# Questions at the interface: a minibinder for ribosomal protein bS6

The target is small ribosomal subunit protein bS6 from Flavobacteriales.

Target sequence: MSHYESMFILNPALSEPQVKDAIKKYEDFLKSKGCNIVDVENWGLKKLAYKIQNKLSGFYALIDFEFDGSYENIINLYETELKRDERVMRYLNVSLDKDANAWAVKRRNKLKKEKL

Starting binder: SEEEKEEFRKLLVKYLDSRLKQLEKEVEKFMSGPATKESLEEVKTTMNIFLQFVIHYAPNLNEEDLRKYIEKMKELEKQVKEHVASQ

Here is the predicted structure of the unmutated complex.
């Protein structure tokens, strides 16, 4: 079981509906490739500490997902889609080790309690 | 409970330390090569994301944790700026 945490930064000029549409596209893309979506978080518009593409802000979104086997092709396909999308300024996809995964589980449980 | 908050903080610190180690490797990689527009944006992206995690979860960190991560970020920022200036 491979577990990844994807963070991507969207163009600050997008509207809230456009941000939601972008996040849904990537959630659906990963589902269509057989990934299990563990968590989706819309962090909203954030100030960038360091300019990216001459922008001072961006919408941050997080998708935690997992998949069976040695399907490294999924990550390459996903990153290709992110790179082609003009709404996505930058992204970082990181595999989670044992300690990071333990925290990710605790984070998800805490967020569920706060939403309820 | 205070016990649940401390457990969460300890796990969060382990997570952030792991992400910081990865960031330090990315900065080291950037320092070992030319400061291109692409390599600079790559390292800036990783720095922005790490710092945003620290900011996002700041209420779950104590003062010592926050000071550690902020001081580390200032050190890495200085290294990146100095490498760019040396090109």
């Amino acid at each position: 079981m491979s577990h990844y945490e994807s963070m991507f930064i969207l163009n600050p000029a997008l509207s809230e509906p456009q941000v939601k549409d972008a996040i849904k596209k990537y959630e659906d893309f990963l589902k269509s490739k057989g990934c299990n979506i563990v968590d989706v978080e819309n962090w909203g518009l954030k100030k960038l500490a360091y300019k990216i593409q001459n922008k001072l802000s961006g919408f941050y979104a997080l998708i935690d997902f997992e998949f069976d086997g040695s399907y490294e092709n999924i990550i390459n396909l996903y990153e290709t889609e992110l790179k082609r999308d003009e709404r996505v300024m930058r992204y970082l996809n990181v595999s989670l080790d044992k300690d990071a995964n333990a925290w990710a589980v605790k984070r998800r449980n805490k967020l569920k309690k706060e939403k309820l | 409970s205070e016990e649940e908050k401390e457990e969460f903080r300890k796990l969060l610190v382990k997570y952030l330390d792991s992400r910081l180690k990865q960031l330090e490797k990315e900065v080291e990689k950037f320092m070992s090569g030319p400061a291109t527009k692409e390599s600079l944006e790559e390292v800036k992206t990783t720095m922005n994301i790490f710092l945003q995690f620290v900011i996002h979860y700041a209420p779950n960190l104590n003062e010592e944790d926050l000071r550690k991560y902020i001081e580390k970020m200032k050190e890495l920022e200085k290294q990146v700026k100095e490498h760019v200036a040396s090109q």

All structures and outcomes here are computed predictions, judged at the binding interface rather than measured.

## 1. Y15R and N48D

Binder Y15 hydrogen-bonds to target E5 and touches A100 and W103; binder N48 bonds to the target's A49 and Y50 backbone. Does the Y15R/N48D mutant hold on as well?

No, its predicted hold is weaker, so the start remains the incumbent. R15 gains salt bridges to target E5 and D64, but D48 loses the Y50 backbone bond, perhaps because aspartate lacks asparagine's hydrogen-bond donor.

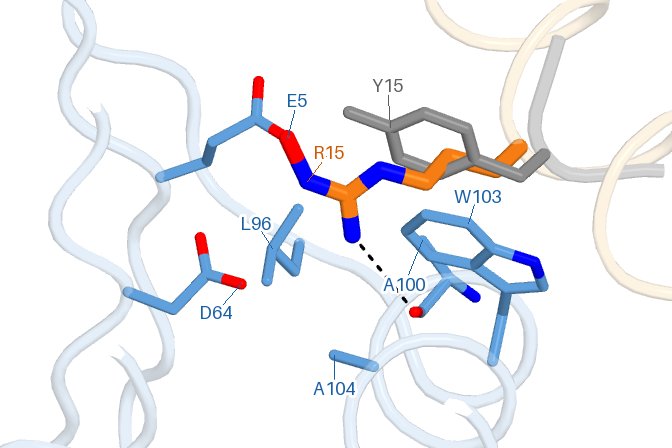
Y15R near target E5, D64 and W103, with the old side chain gray, the new orange and target residues blue. The close-ups each come from a single predicted structure, whose polar contacts are dashed; only those that persist from model to model count as bonds in the text.

## 2. Q22M and Q52R

Binder Q22 grazes target V94 and S95, while binder Q52 rests against target W43, K46 and Y60. Do Q22M and Q52R loosen the hold?

No, the predicted hold becomes firmer, and this mutant becomes the incumbent. M22 settles against target V94. R52 keeps its neighbors and bonds to the target's K47 backbone, despite K46's like charge. Either gain could be responsible.

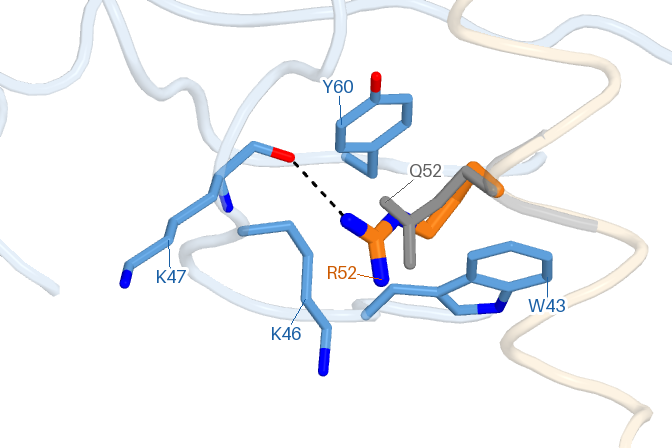
Q52R among target W43, K46, K47 and Y60.

## 3. E42R and F53Q

Binder E42 brushes target R90, and binder F53 covers target E5, M7, W43 and L62. Do E42R and F53Q improve the fit?

No, predicted binding is about unchanged, and neither is kept. R42 has no stable partner. Binder Q53 still touches target M7 and W43, and its hydrogen bond to E5 may offset the lost packing.

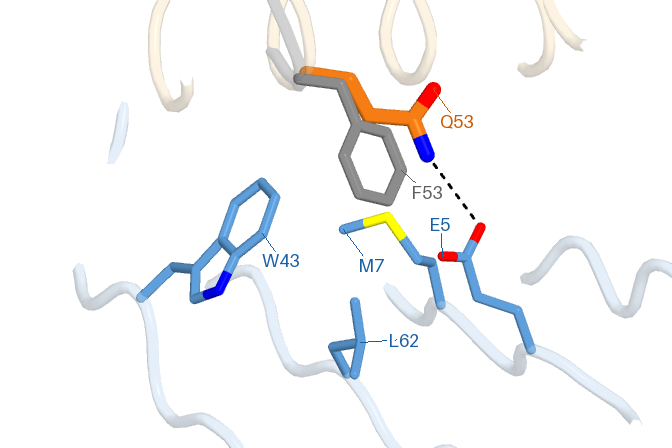
F53Q beside target E5, M7, W43 and L62.

## 4. Y15H and R52F

Binder Y15 bonds to target E5, and binder R52 to the target's K47 backbone. What is the call on Y15H with R52F: keep, cut or indifferent?

Cut; predicted binding worsens greatly. H15 retains only target W103, while F52 adds contact with target M7. The hydrogen bonds vanish, suggesting that aromatic packing cannot replace them.

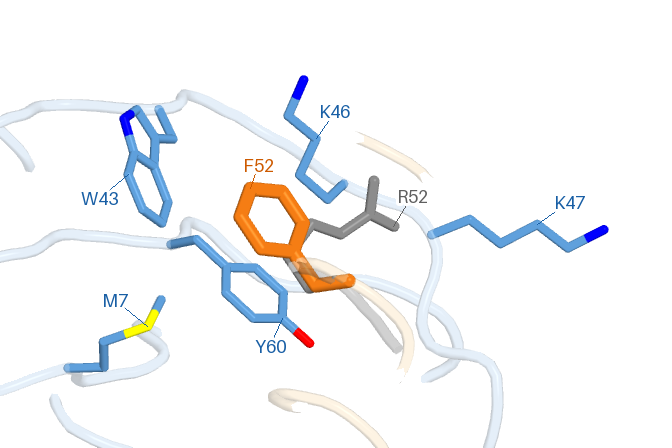
R52F among target M7, W43, K46, K47 and Y60.

## 5. R52D and H56Y

On the binder's second helix, R52 and H56 both lean on target W43. After R52D and H56Y, how well does it bind?

Far less well, the prediction says. Y56 stays on W43, but D52 reaches only target Y60. Aspartate is probably too short to span this site.

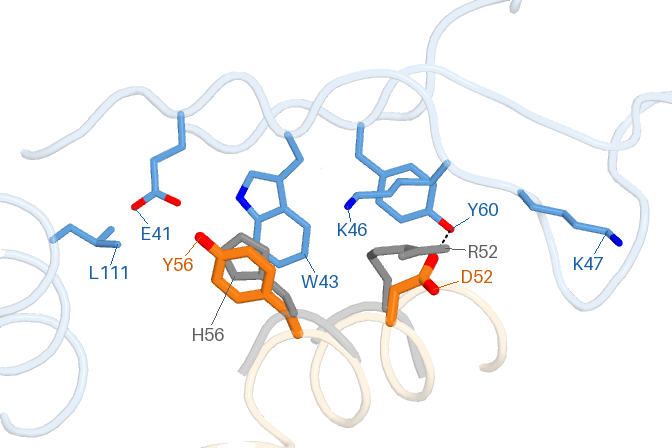
R52D and H56Y near target W43, K46, K47 and Y60.

## 6. R19H and I49L

Binder R19 forms a salt bridge with target E5, and binder I49 sits on target strand residues M7, I9 and L92. Does the R19H/I49L mutant hold on as well?

No, its modelled hold is much weaker. L49 adds target Y60, while H19 touches target V94 and only hydrogen-bonds to E5. The lost charge pair or leucine's different branching may be the cost.

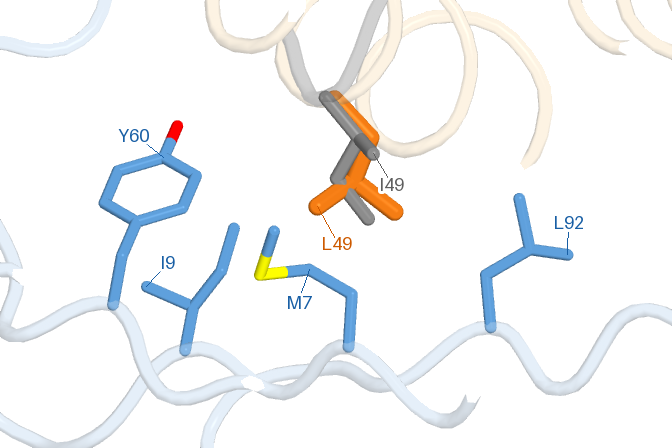
I49L against target M7, I9, Y60 and L92.

## 7. E7Q and R19N

Binder E7 and R19 form salt bridges with target K106 and E5, respectively. Might E7Q and R19N reduce the hold?

No, the predicted hold is about the same, and the incumbent stays. However, the binder sits differently, with Q7 at the target's A49–Y50 loop and N19 on target W103. This says little about whether the original arrangement needs those bridges.

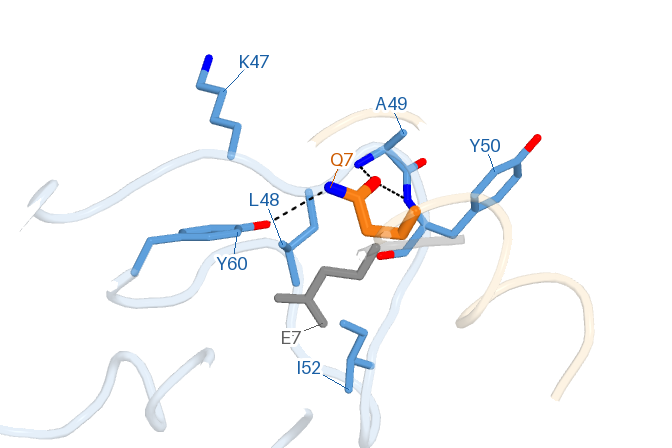
E7Q near target A49, Y50 and Y60, with the old binder laid onto the new pose.

## 8. E41W and N48W

Binder E41 engages target R90 and the Q53 backbone, while binder N48 grips the target's A49–Y50 loop. Do E41W and N48W improve complementarity?

No, predicted binding worsens sharply. The binder cannot be placed reliably, so its new contacts are unknown. Tryptophans plausibly crowd sites that suit smaller polar groups.

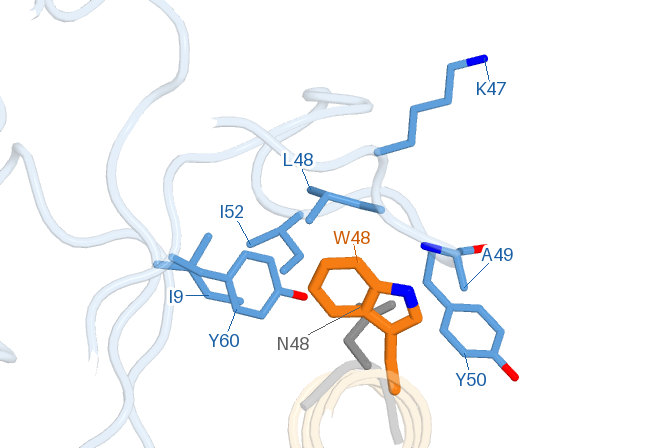
N48W with target L48, A49, Y50 and I52.

## 9. S18D and E77K

Binder S18 skims target D97, and E77, on the binder's third helix, touches target Y50. Are S18D and E77K worth keeping?

No, cut them; computed binding is far worse. K77 still touches Y50, but D18 puts a negative charge beside D97. That repulsion may hurt, as may a positive charge near the target's lysine-bearing loop.

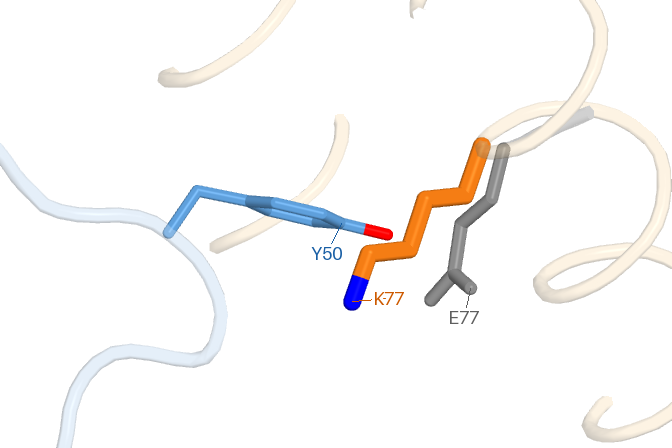
E77K beside target Y50.

## 10. E38Y and M47I

Binder E38 pairs with target R90, and binder M47 lies against target Y50. How does binding fare after E38Y and M47I?

It is expected to be much weaker. I47 keeps Y50, but Y38 finds no lasting partner and binder M73 leaves Y50. The missing salt bridge or thinner packing around that ring could explain the drop.

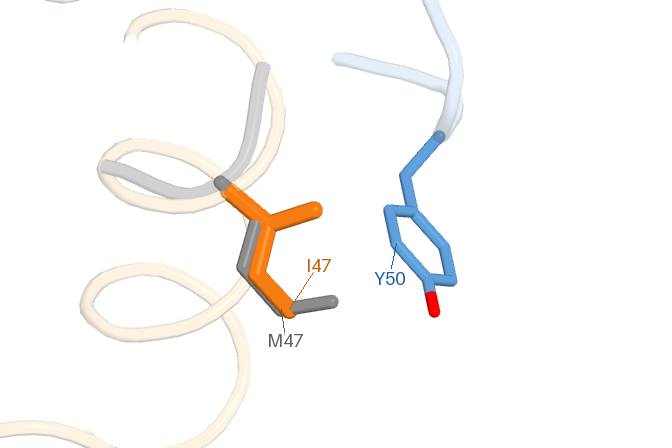
M47I beside target Y50.

## 11. T45V and N48Y

Binder T45 hydrogen-bonds to target R90, and binder N48 to the target's loop backbone. Does the T45V/N48Y mutant keep its hold?

No, the predicted hold is far weaker, and no dependable bound arrangement emerges. Valine lacks threonine's hydroxyl, and tyrosine may be too bulky for the loop.

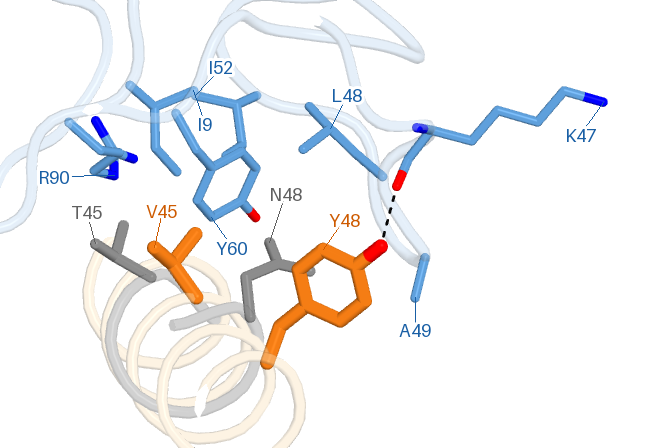
N48Y and T45V with target L48, A49, Y60 and R90.

## 12. L12M and E77R

Binder L12 touches target W103, and binder E77 meets target Y50. Do L12M and E77R weaken the hold?

Yes, the modelled hold is greatly reduced. R77 hydrogen-bonds to Y50, but M12 leaves W103, and binder E41 and T45 lose their hydrogen bonds to target Q53 and R90. The new bond apparently cannot repay these losses.

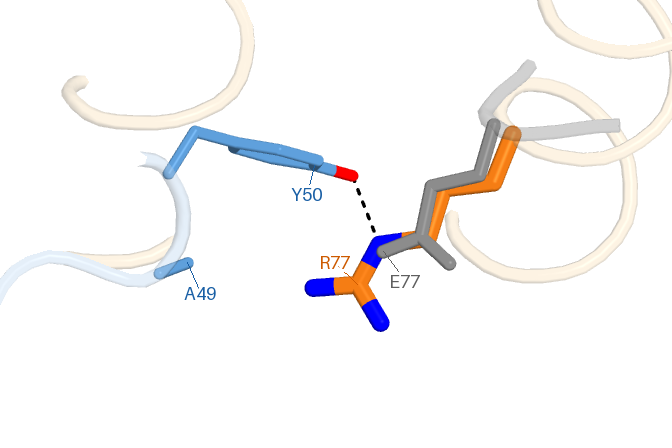
E77R near target A49 and Y50.

## 13. H56N and E77D

Binder H56 rests on target W43, and binder E77 on target Y50. Do H56N and E77D make a better match?

No, predicted binding is essentially level, so the incumbent stays. Both smaller residues keep their partners. Position 77 seems to tolerate shortening when its negative charge remains.

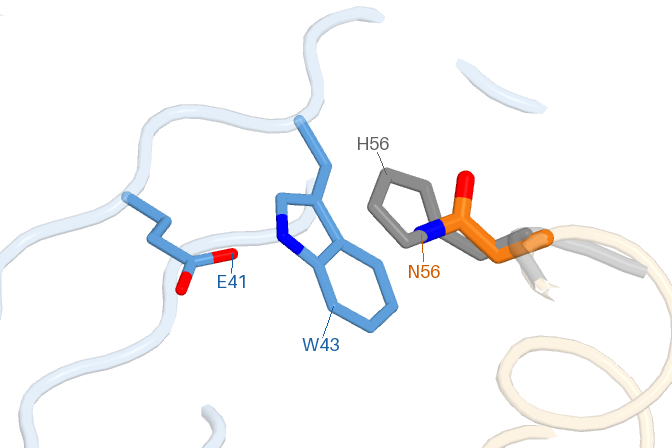
H56N near target E41 and W43.

## 14. L51V and R52L

Binder L51 only grazes target A49, while binder R52 bonds to the target's K47 backbone. Should L51V and R52L stay or go?

They go; predicted binding worsens. V51 packs against A49 and L52 keeps target W43, K46 and Y60, but leucine cannot make the backbone bond, a likely reason for the decline.

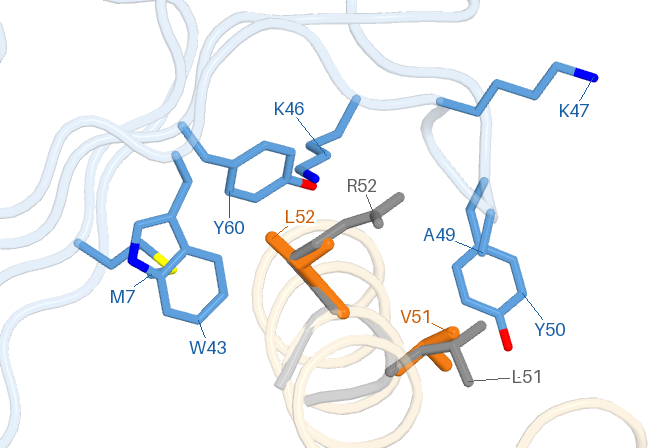
R52L and L51V near target W43, K47, A49 and Y60.

## 15. F8V and I49M

Binder F8 lies along target helix residues K106, R107 and K110; binder I49 covers target M7, I9 and L92. After F8V and I49M, how good is binding?

Probably poorer, going by the prediction. V8 touches only target W103 and K106, while M49 adds target Y91. Valine may cover too little helix, or flexible methionine may fit less snugly.

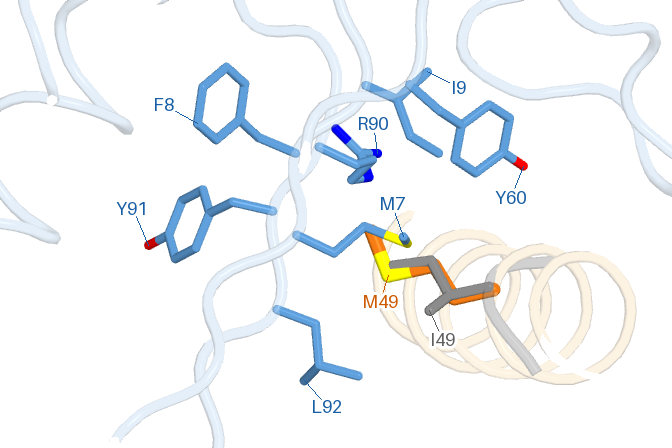
I49M against target M7, I9, Y91 and L92.

## 16. L11I and Y15R

Binder L11 touches target W103 and K106; binder Y15 meets target E5, A100 and W103. Does the L11I/Y15R mutant hold on as firmly?

No, its computed hold is far weaker. R15 forms salt bridges with target E5 and D64 but leaves W103. I11 loses K106, and binder Y57 loses target W103 and R107. Charge pairing seems a poor trade for packing along this helix.

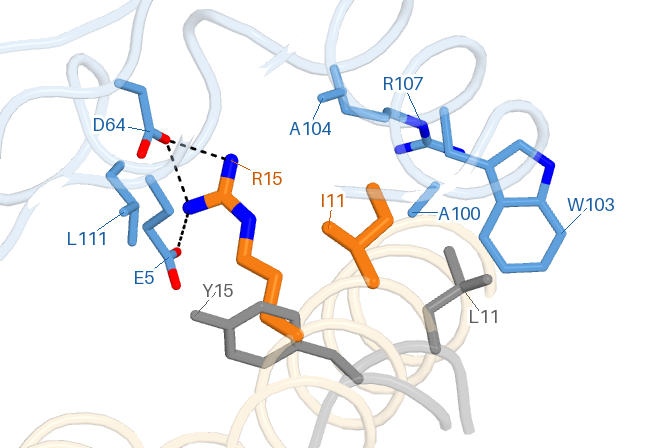
Y15R and L11I near target E5, D64, A100 and W103.

## 17. E42Q and E77R

Binder E42 scarcely reaches target R90, and binder E77 adjoins target Y50. Do E42Q and E77R cost any grip?

Yes, the predicted loss is large. Q42 makes no consistent contact. R77 again bonds to Y50 while binder E41 and T45 lose hydrogen bonds to the target. The repeated pattern points toward E77R, although it is never tested alone.

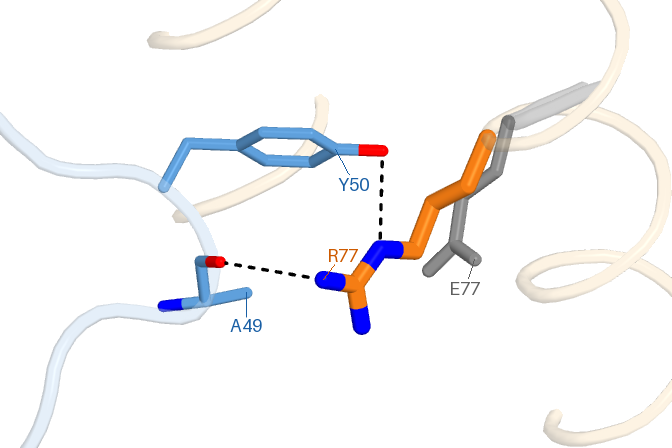
E77R beside target A49 and Y50.

## 18. N48F and L51N

Binder N48 bonds to the target's A49–Y50 backbone, and binder L51 brushes A49. Do N48F and L51N improve the interface?

No, modelled binding is much worse. F48 spreads across the loop and target I9 without hydrogen bonds, N51 has no regular partner, and binder M47 and M73 leave target Y50. The loop's backbone appears to need a polar partner.

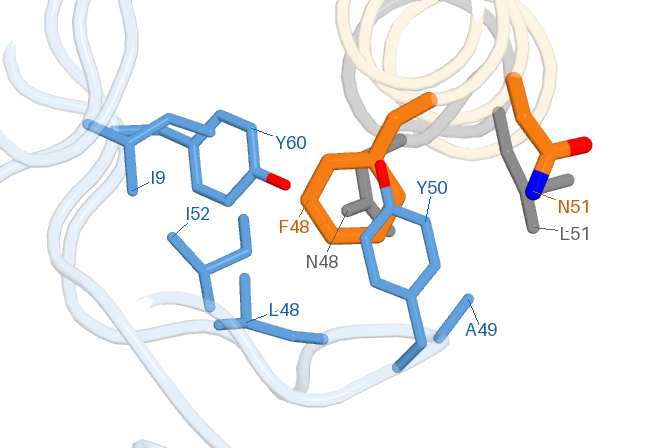
N48F and L51N near target I9, A49, Y50 and I52.

## 19. E42D and P59E

Binder E42 lightly touches target R90, and binder P59 has no lasting target contact. What is the verdict on E42D with P59E?

Keep; predicted binding improves. D42 forms a salt bridge with R90, perhaps because the shorter side chain positions its charge better. E59 still lacks a partner, so contacts cannot explain any contribution it makes.

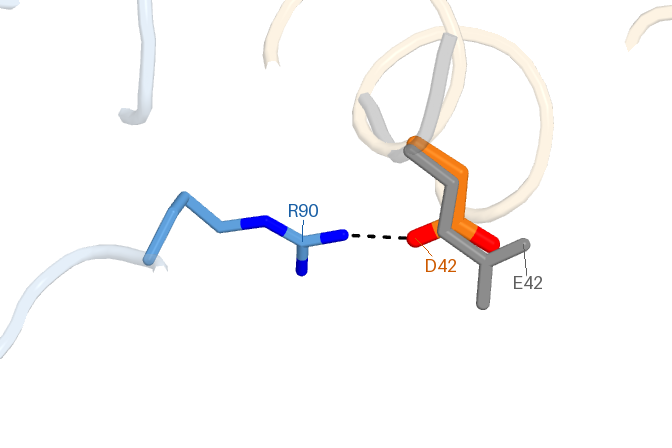
E42D beside target R90.

## What does this target want from a binder?

The best design carries Q22M, Q52R, E42D and P59E. Its interface is confidently modelled, and it is predicted to bind far better than the start.

Final binder: SEEEKEEFRKLLVKYLDSRLKMLEKEVEKFMSGPATKESLEDVKTTMNIFLRFVIHYAENLNEEDLRKYIEKMKELEKQVKEHVASQ

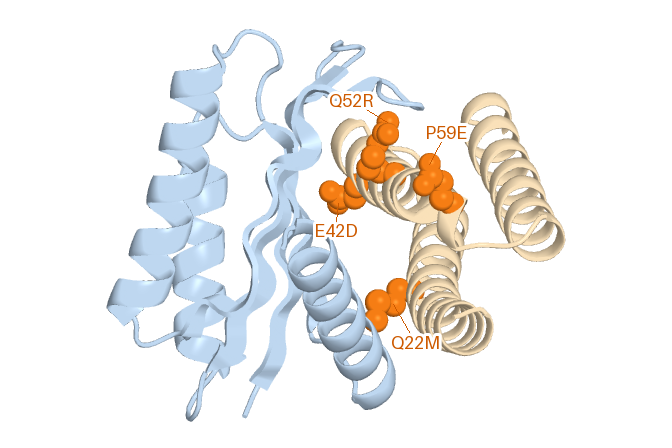
The final complex, with the target pale blue, the binder pale orange and side chains changed from the start as orange spheres.

Because substitutions come in pairs, single-position preferences are inferences. On the binder's second helix, the predictions favor side chains that hydrogen-bond to the target's backbone: asparagine at 48 and arginine at 52. They also favor binder I49 on the target's hydrophobic strands, and binder T45 with nearby acids, notably D42, around target R90.

On the binder's first helix, they favor F8, L11, L12 and Y15 packed along the target's W103 helix, Y15 and R19 bonded to target E5, and M22 on target V94. Around target Y50, they favor binder M47, M73 and an acid at 77.

Binder positions 53 and 56 appear to tolerate amides. The predictions argue against aromatic bulk at binder position 48, positive charge at 77, replacing Y15, and side chains at 52 that cannot bond to the target's backbone.